Student: The target is barstar, the barnase inhibitor: MSGLEALLDGLLAPGVHRLHPSYDVGGLRPVVEHAGWRWAHLDGWTRETKGEVLHGLGEVLGFPEHYGRNLDALADCLDDICDATVLVWEGWGAFAVTDEPTFAVVVEILRRRTGRKGAAAFSVLLTGAGLDLALPELD

The starting minibinder is: SEEEAEVYEEIIEILEEAIEEVEEMMEDVEENSEEGDEEAIEEMKELILIQARLHRKKRRAEKAKEAAQ

Structure prediction before any mutation:
Amino acid sequence: MSGLEALLDGLLAPGVHRLHPSYDVGGLRPVVEHAGWRWAHLDGWTRETKGEVLHGLGEVLGFPEHYGRNLDALADCLDDICDATVLVWEGWGAFAVTDEPTFAVVVEILRRRTGRKGAAAFSVLLTGAGLDLALPELD
Amino acid sequence: SEEEAEVYEEIIEILEEAIEEVEEMMEDVEENSEEGDEEAIEEMKELILIQARLHRKKRRAEKAKEAAQ
Repeated sequence: MSGLEALLDGLLAPGVHRLHPSYDVGGLRPVVEHAGWRWAHLDGWTRETKGEVLHGLGEVLGFPEHYGRNLDALADCLDDICDATVLVWEGWGAFAVTDEPTFAVVVEILRRRTGRKGAAAFSVLLTGAGLDLALPELD
Repeated sequence: SEEEAEVYEEIIEILEEAIEEVEEMMEDVEENSEEGDEEAIEEMKELILIQARLHRKKRRAEKAKEAAQ
């Protein structure tokens, strides 16, 4: 059983994880959706600023039109997610290098949401090259 | 036009090969360095930014190809 399968089956707690490079992002959607989770994919290759990332998160997670595209609004909208969701953030490294302080805050906001009791399950998978993070890896 | 779309497809293939080359360079940096190596960290940051620029160029070429079809 893969680490991703264990996560999707509820054998691992939701969280923010790095995906082992052996995973092919192009093949993940059917696996995620077959397990009953909503698929959200953030294309981070083209997003290296705070504004670009916050806008992209709102788009892929389906936040309402009045989403303010700031860190407080991100946290609030994440709390409103009502179905089990996997967010795959591909190509996160450019943002992390360009605006490391904001990247750290975004990751912490995501991590806090993944740990929220009584809420719909929410997990984040980081894939693509980037500097080492103190995050667990799924293999 | 079909001719324009073919030009963009050639650009996309060149960019894909360049992205593969950058990925190989990243692997080499990781293999030839130890944890905490500040030069390797800075080199990795540069490669990450180059890779992202190549992906951005690829996205633009893909859009231009779609528009040309």

All structures and binding outcomes here are computational predictions, and none has been measured. In the model, does changing the binder's methionine 26 to phenylalanine and methionine 44 to glutamine tighten or loosen the complex?

Tutor: It tightens the modelled complex, so this mutant becomes the running best. Met26 rests on target Ala129, while the broader phenylalanine also covers Gly130. Gln44 keeps methionine's contact with target Leu131. Elsewhere, binder Ile48 reaches target Ala129 and binder His55 gains a hydrogen bond to target Trp45, though binder Leu49 and Arg59 lose some packing. Better coverage of the Ala129 loop may explain the gain, but neither replacement is tested alone.

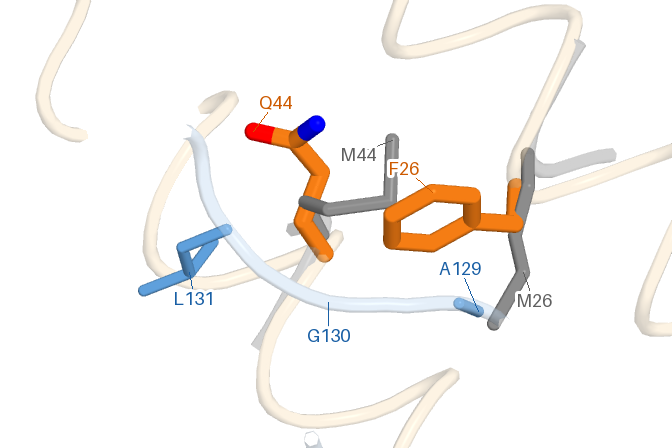
Methionine 26 to phenylalanine and methionine 44 to glutamine beside target Ala129, Gly130 and Leu131, with old side chains gray, new ones orange and target residues blue. Each close-up shows one of several predicted models, with close polar atoms joined by dashes; the text follows the consensus of the predictions, so the two can differ.

Student: Tell me plainly whether histidine 55 to tryptophan with arginine 56 to tyrosine helps or harms binding.

Tutor: It harms predicted binding, so the running best stays. Trp55 still lies against target Trp45 but lacks histidine's hydrogen bond. The binder's positively charged Arg56 forms salt bridges with target Glu48 and Glu52 and a hydrogen bond to the Thr46 backbone. Neutral tyrosine keeps only the packing against Thr46, which may account for part of the loss.

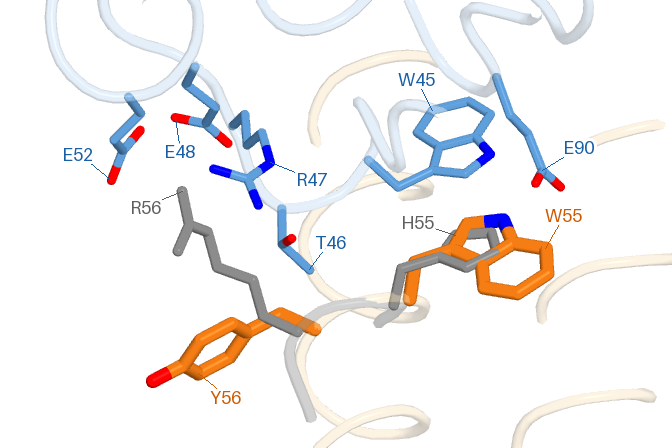
Histidine 55 to tryptophan and arginine 56 to tyrosine, with target Trp45, Thr46, Glu48 and Glu52.

Student: Imagine a mutant differing from the running best only by alanine 52 to tryptophan and arginine 56 to tryptophan. How would its affinity compare?

Tutor: Its predicted affinity is much lower. Binder Ala52 touches only target Trp45, whereas tryptophan also reaches Glu48 and Ala94 and hydrogen-bonds to the Trp45 backbone. However, binder position 56 loses its salt bridges and hydrogen bond, and His55 loses its hydrogen bond too. The added bulk seems a poor trade.

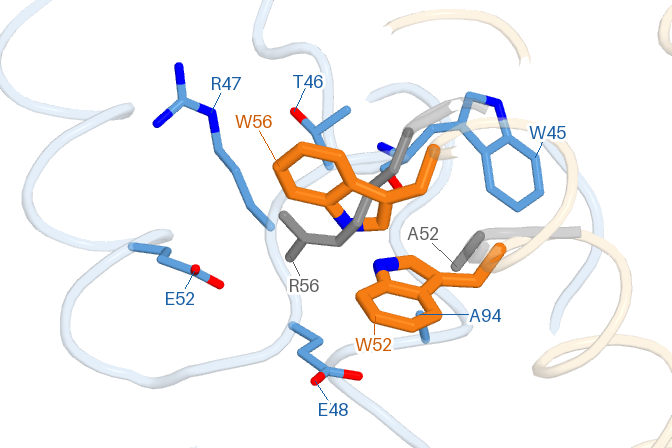
Alanine 52 and arginine 56 each to tryptophan, with target Trp45, Thr46, Glu48 and Ala94.

Student: Does the mutant with arginine 56 to valine and arginine 59 to isoleucine show enhanced affinity over the running best?

Tutor: No, predicted affinity is diminished. Both new side chains sit against target Thr46, which binder Arg59 only grazes in the running best. Neither can supply Arg56's polar bonds, and removing positive charge beside an acidic patch plausibly costs more than the packing returns.

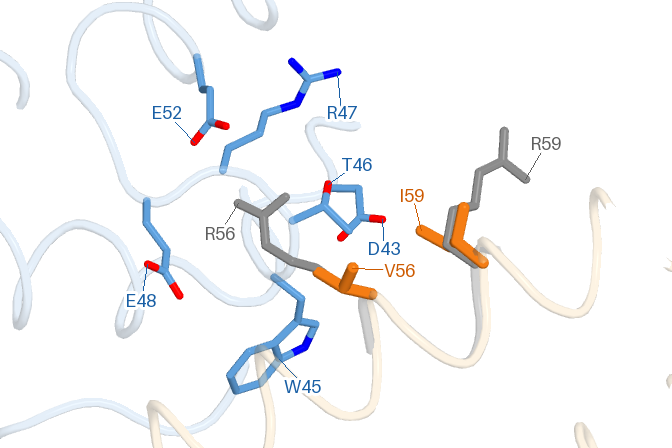
Arginine 56 to valine and arginine 59 to isoleucine, with target Asp43, Thr46, Glu48 and Glu52.

Student: What would you expect from lysine 45 to arginine, alanine 52 to leucine and arginine 59 to methionine?

Tutor: Expect much weaker binding. Binder Lys45 spans target Val97 and Leu131; arginine adds a hydrogen bond to the Val97 backbone but leaves Leu131, as does binder Gln44. Leu52 trades target Trp45 for Glu48, an unpromising partner for a hydrocarbon, and Met59 settles against target Thr46. Binder His55 also loses its hydrogen bond, so the damage could have several sources.

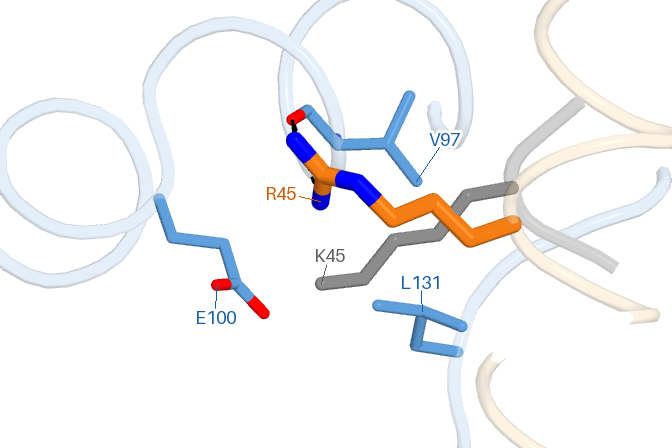
Lysine 45 to arginine, with target Val97, Glu100 and Leu131.

Student: Is alanine 52 to valine with histidine 55 to asparagine an upgrade or a downgrade?

Tutor: A predicted downgrade. Valine keeps alanine's contact with target Trp45 and adds Glu48 and Ala94. Asn55 meets Trp45 without histidine's hydrogen bond. Meanwhile, binder Gln44 leaves target Leu131, and binder Glu35 comes near target Asp132, where like charges may repel. Again, extra contact at binder position 52 brings no overall gain.

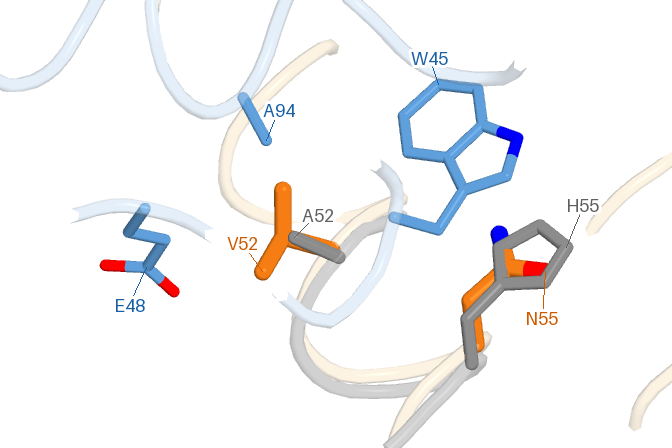
Alanine 52 to valine and histidine 55 to asparagine, with target Trp45, Glu48 and Ala94.

Student: Do glutamine 51 to asparagine and alanine 52 to lysine tighten or loosen the modelled complex?

Tutor: They loosen it greatly in the model. Asn51 stays against target Trp45, like glutamine. Lys52 adds packing with target Glu48 and Ala94 and a salt bridge to Glu48, while binder Glu30 pairs with target Arg18. These apparent gains don't explain the result, though binder position 52 may have little room for a long side chain.

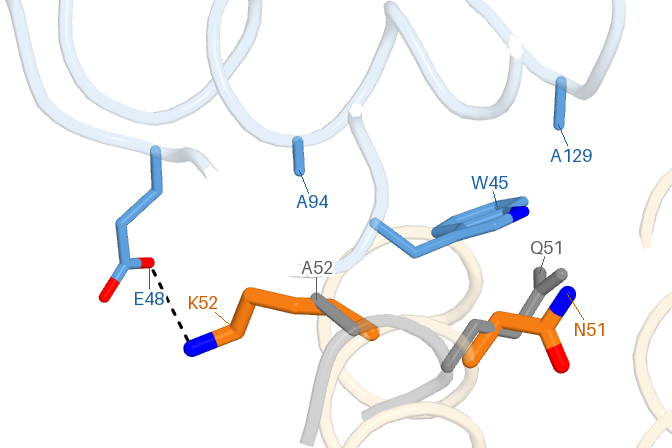
Glutamine 51 to asparagine and alanine 52 to lysine, with target Trp45, Glu48 and Ala94.

Student: Plainly, does glutamine 51 to tyrosine with arginine 56 to proline help or harm?

Tutor: It harms predicted binding severely. The model finds no reliable placement for this mutant, so there are no new contacts to interpret. Proline lacks both arginine's charge and the backbone hydrogen a helix uses for bonding, so it might disrupt the binder's second helix, although tyrosine could also contribute.

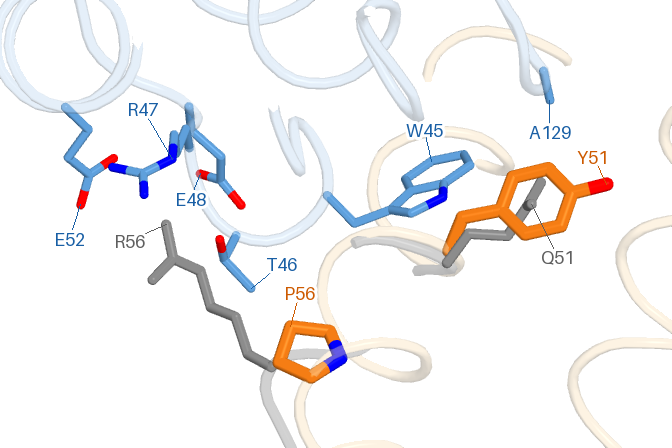
Glutamine 51 to tyrosine and arginine 56 to proline, with target Trp45, Thr46, Glu48 and Glu52.

Student: Suppose we change isoleucine 48 to threonine, glutamine 51 to methionine and arginine 56 to glutamate. How would affinity compare with the running best?

Tutor: It is predicted to be lower. Binder Ile48 nestles among target Gly93, Val97, Ala129, Gly130 and Leu131; the smaller, more polar threonine retains only Gly93 and Val97. Met51 stays on target Trp45, but binder His55 loses its hydrogen bond. Glu56 gives up the salt bridges and merely brushes target Thr46. New hydrogen bonds from binder Ser33 and Glu34 to target Asp132 apparently cannot compensate, and Glu34 brings a like charge close.

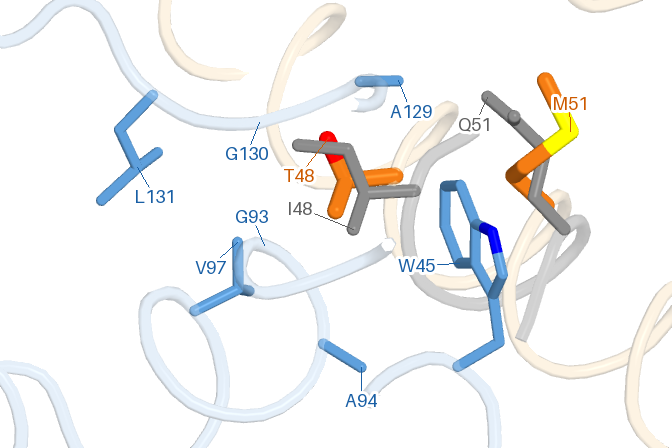
Isoleucine 48 to threonine and glutamine 51 to methionine, with target Trp45, Gly93, Val97 and Leu131.

Student: Does glutamine 51 to valine with arginine 56 to serine enhance affinity?

Tutor: No, predicted affinity is comparable, and the running best stays. Val51 keeps the contact with target Trp45, while Ser56 loses arginine's polar bonds and only skims Trp45 and Thr46. Binder Leu49 regains target Ala94. So Arg56 is not indispensable. Perhaps a nonpolar residue at 51 offsets its loss.

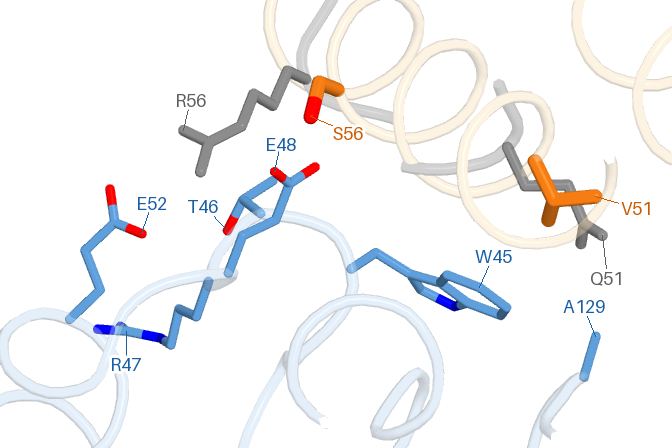
Glutamine 51 to valine and arginine 56 to serine, with target Trp45, Thr46, Glu48 and Glu52.

Student: What should I expect from glutamine 44 to isoleucine, lysine 45 to valine and arginine 56 to serine?

Tutor: Expect far weaker binding. Binder positions 44 and 45 both lose target Leu131: isoleucine scarcely reaches Gly130, and valine holds only Val97. Ser56 again lacks the salt bridges. Since that serine is tolerated alongside Val51, the difference may lie in these shorter, branched replacements, the absence of Val51, or both.

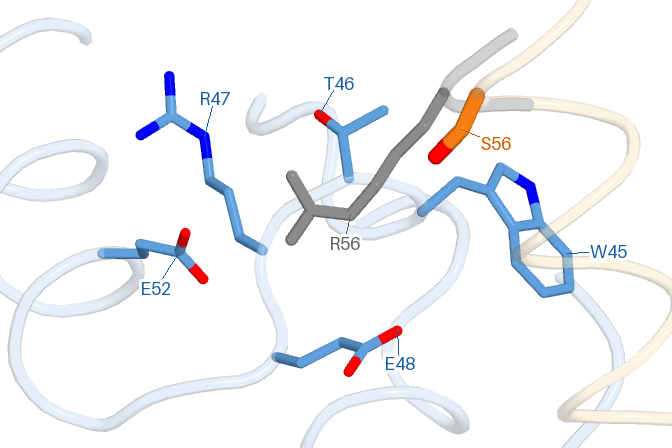
Arginine 56 to serine, with target Trp45, Thr46, Glu48 and Glu52.

Student: For binding, is isoleucine 48 to tryptophan with arginine 56 to histidine an upgrade or a downgrade?

Tutor: A large predicted downgrade. No trustworthy bound arrangement emerges, so any explanation is tentative. Tryptophan may be too big for the space binder Ile48 fills between target Val97 and Leu131, and the shorter, mostly neutral histidine is unlikely to reproduce arginine's salt bridges.

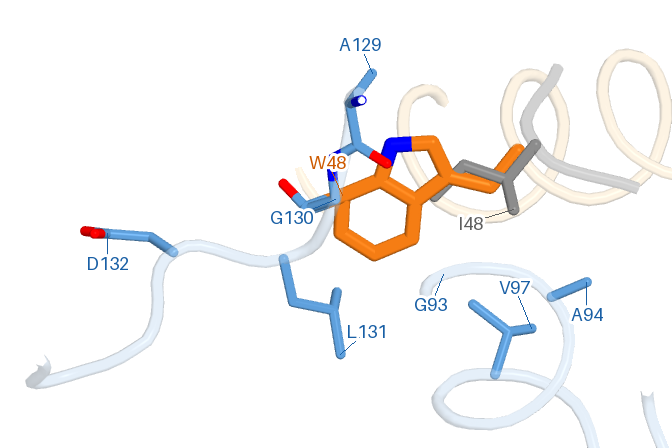
Isoleucine 48 to tryptophan, with target Gly93, Val97, Ala129, Gly130 and Leu131.

Student: Do phenylalanine 26 to glutamine, lysine 45 to isoleucine and arginine 56 to tyrosine tighten or loosen the complex?

Tutor: They loosen the modelled complex markedly. Gln26 loses target Gly130 and hardly meets Ala129. Ile45 preserves lysine's contacts with target Val97 and Leu131, while Tyr56 keeps only the packing on target Thr46. Binder Glu35 also approaches the like-charged target Asp132. Weakening the hold on two target loops at once may explain the size of the drop.

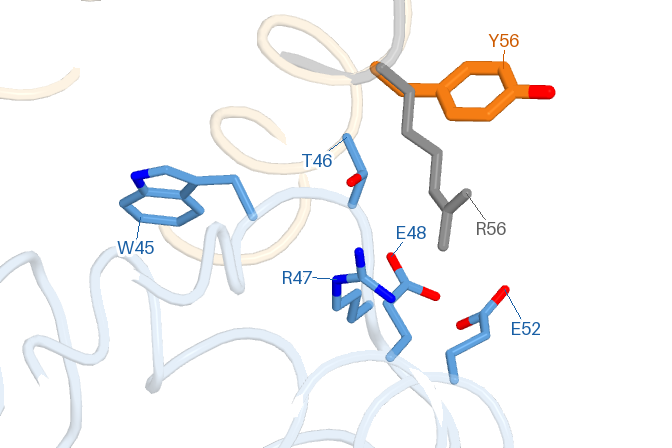
Arginine 56 to tyrosine, with target Thr46, Glu48 and Glu52.

Student: Tell me whether glutamine 51 to valine with histidine 55 to methionine helps or harms.

Tutor: Neither, really, in the prediction, so the running best is unchanged. Both new side chains lie against target Trp45, as the old ones do, and binder Arg59 gains contact with target Thr46. Histidine's hydrogen bond disappears with no clear net cost, suggesting that nonpolar packing can serve about as well here.

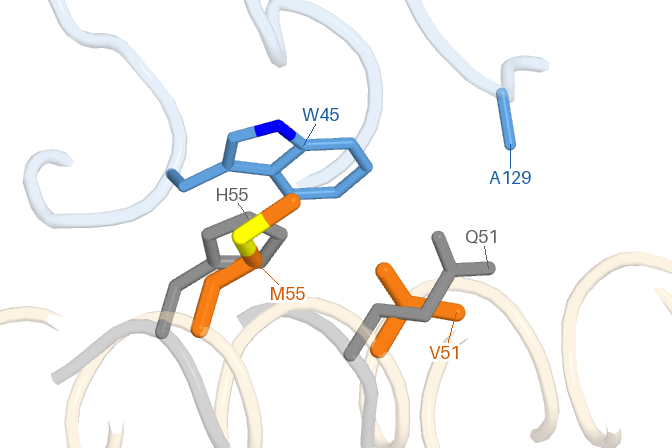
Glutamine 51 to valine and histidine 55 to methionine, with target Trp45 and Ala129.

Student: Imagine the running best with glutamate 42 to alanine, glutamine 51 to leucine and histidine 55 to tyrosine. How would its affinity compare?

Tutor: Predicted affinity is higher, and this mutant becomes the running best. Binder position 42 has no lasting target contact before or after, though alanine generally favors helices. Leu51 and Tyr55 keep the packing against target Trp45, without histidine's hydrogen bond. A hydrocarbon and a larger aromatic ring may suit that broad indole better, but the contacts cannot tell us which replacement matters.

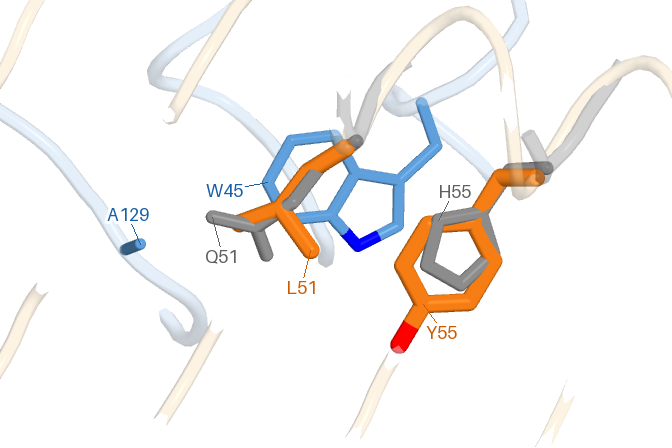
Glutamine 51 to leucine and histidine 55 to tyrosine, with target Trp45 and Ala129.

Student: Does phenylalanine 26 to methionine with arginine 56 to valine enhance affinity over this new running best?

Tutor: No, computed affinity is diminished. Met26 loses target Gly130 and only grazes Ala129, while binder Ile48 and Ile41 lose target Ala129 and Leu131 respectively. Val56 touches target Thr46 without arginine's polar bonds. Either replacement could be responsible, and neither is kept.

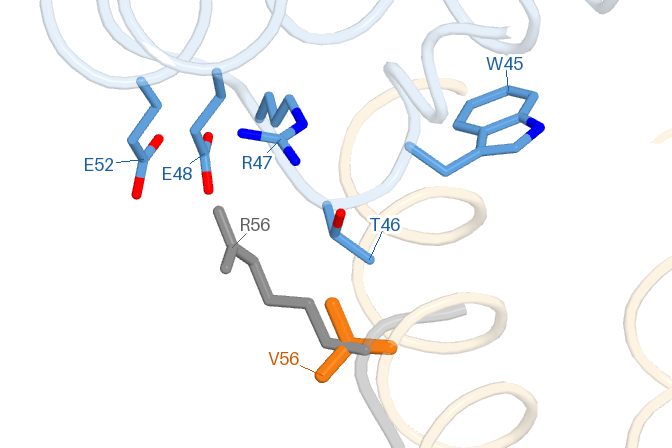
Arginine 56 to valine, with target Thr46, Glu48 and Glu52.

Student: Which design is best overall?

Tutor: The one combining methionine 26 to phenylalanine, glutamate 42 to alanine, methionine 44 to glutamine, glutamine 51 to leucine and histidine 55 to tyrosine. It is predicted to bind far better than the starting binder, with a confidently modelled interface. Its sequence is: SEEEAEVYEEIIEILEEAIEEVEEMFEDVEENSEEGDEEAIAEQKELILILARLYRKKRRAEKAKEAAQ

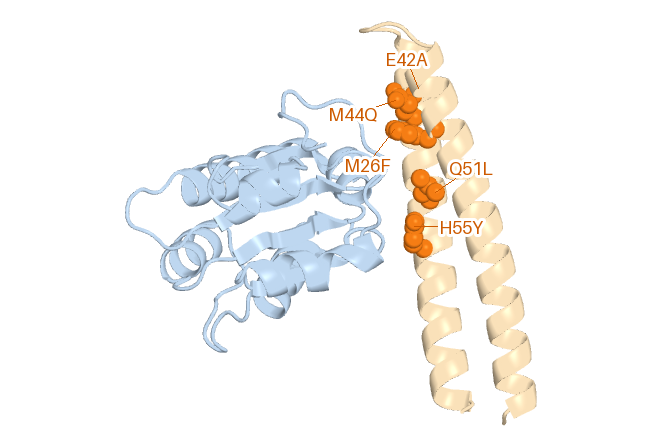
The whole final complex, with the target pale blue, the binder pale orange and side chains that differ from the start as orange spheres.

Student: What does this target want from a binder?

Tutor: The predictions favor three features, all inferred from replacements made in combination. One is close packing over target Val97 and the loop from Ala129 to Leu131. The binder's medium-sized, hydrophobic Ile48 sits at the center, supported by aromatic Phe26, nonpolar Ile41 and Leu49, and the long side chains of Gln44 and Lys45.

Another is nonpolar or aromatic cover for target Trp45, supplied by binder Leu51 and Tyr55, with no hydrogen bond required. The third is positive charge facing the target's acidic residues: binder Arg56 pairs with target Glu48 and Glu52 and bonds to the Thr46 backbone, while binder Arg59 pairs with target Asp43.

On the binder, the predictions argue against enlarging Ala52, putting threonine or tryptophan at 48, giving up contact with target Leu131, or placing proline in the second helix. They also favor keeping Arg56, since every mutant without it fares worse except one, which only draws level.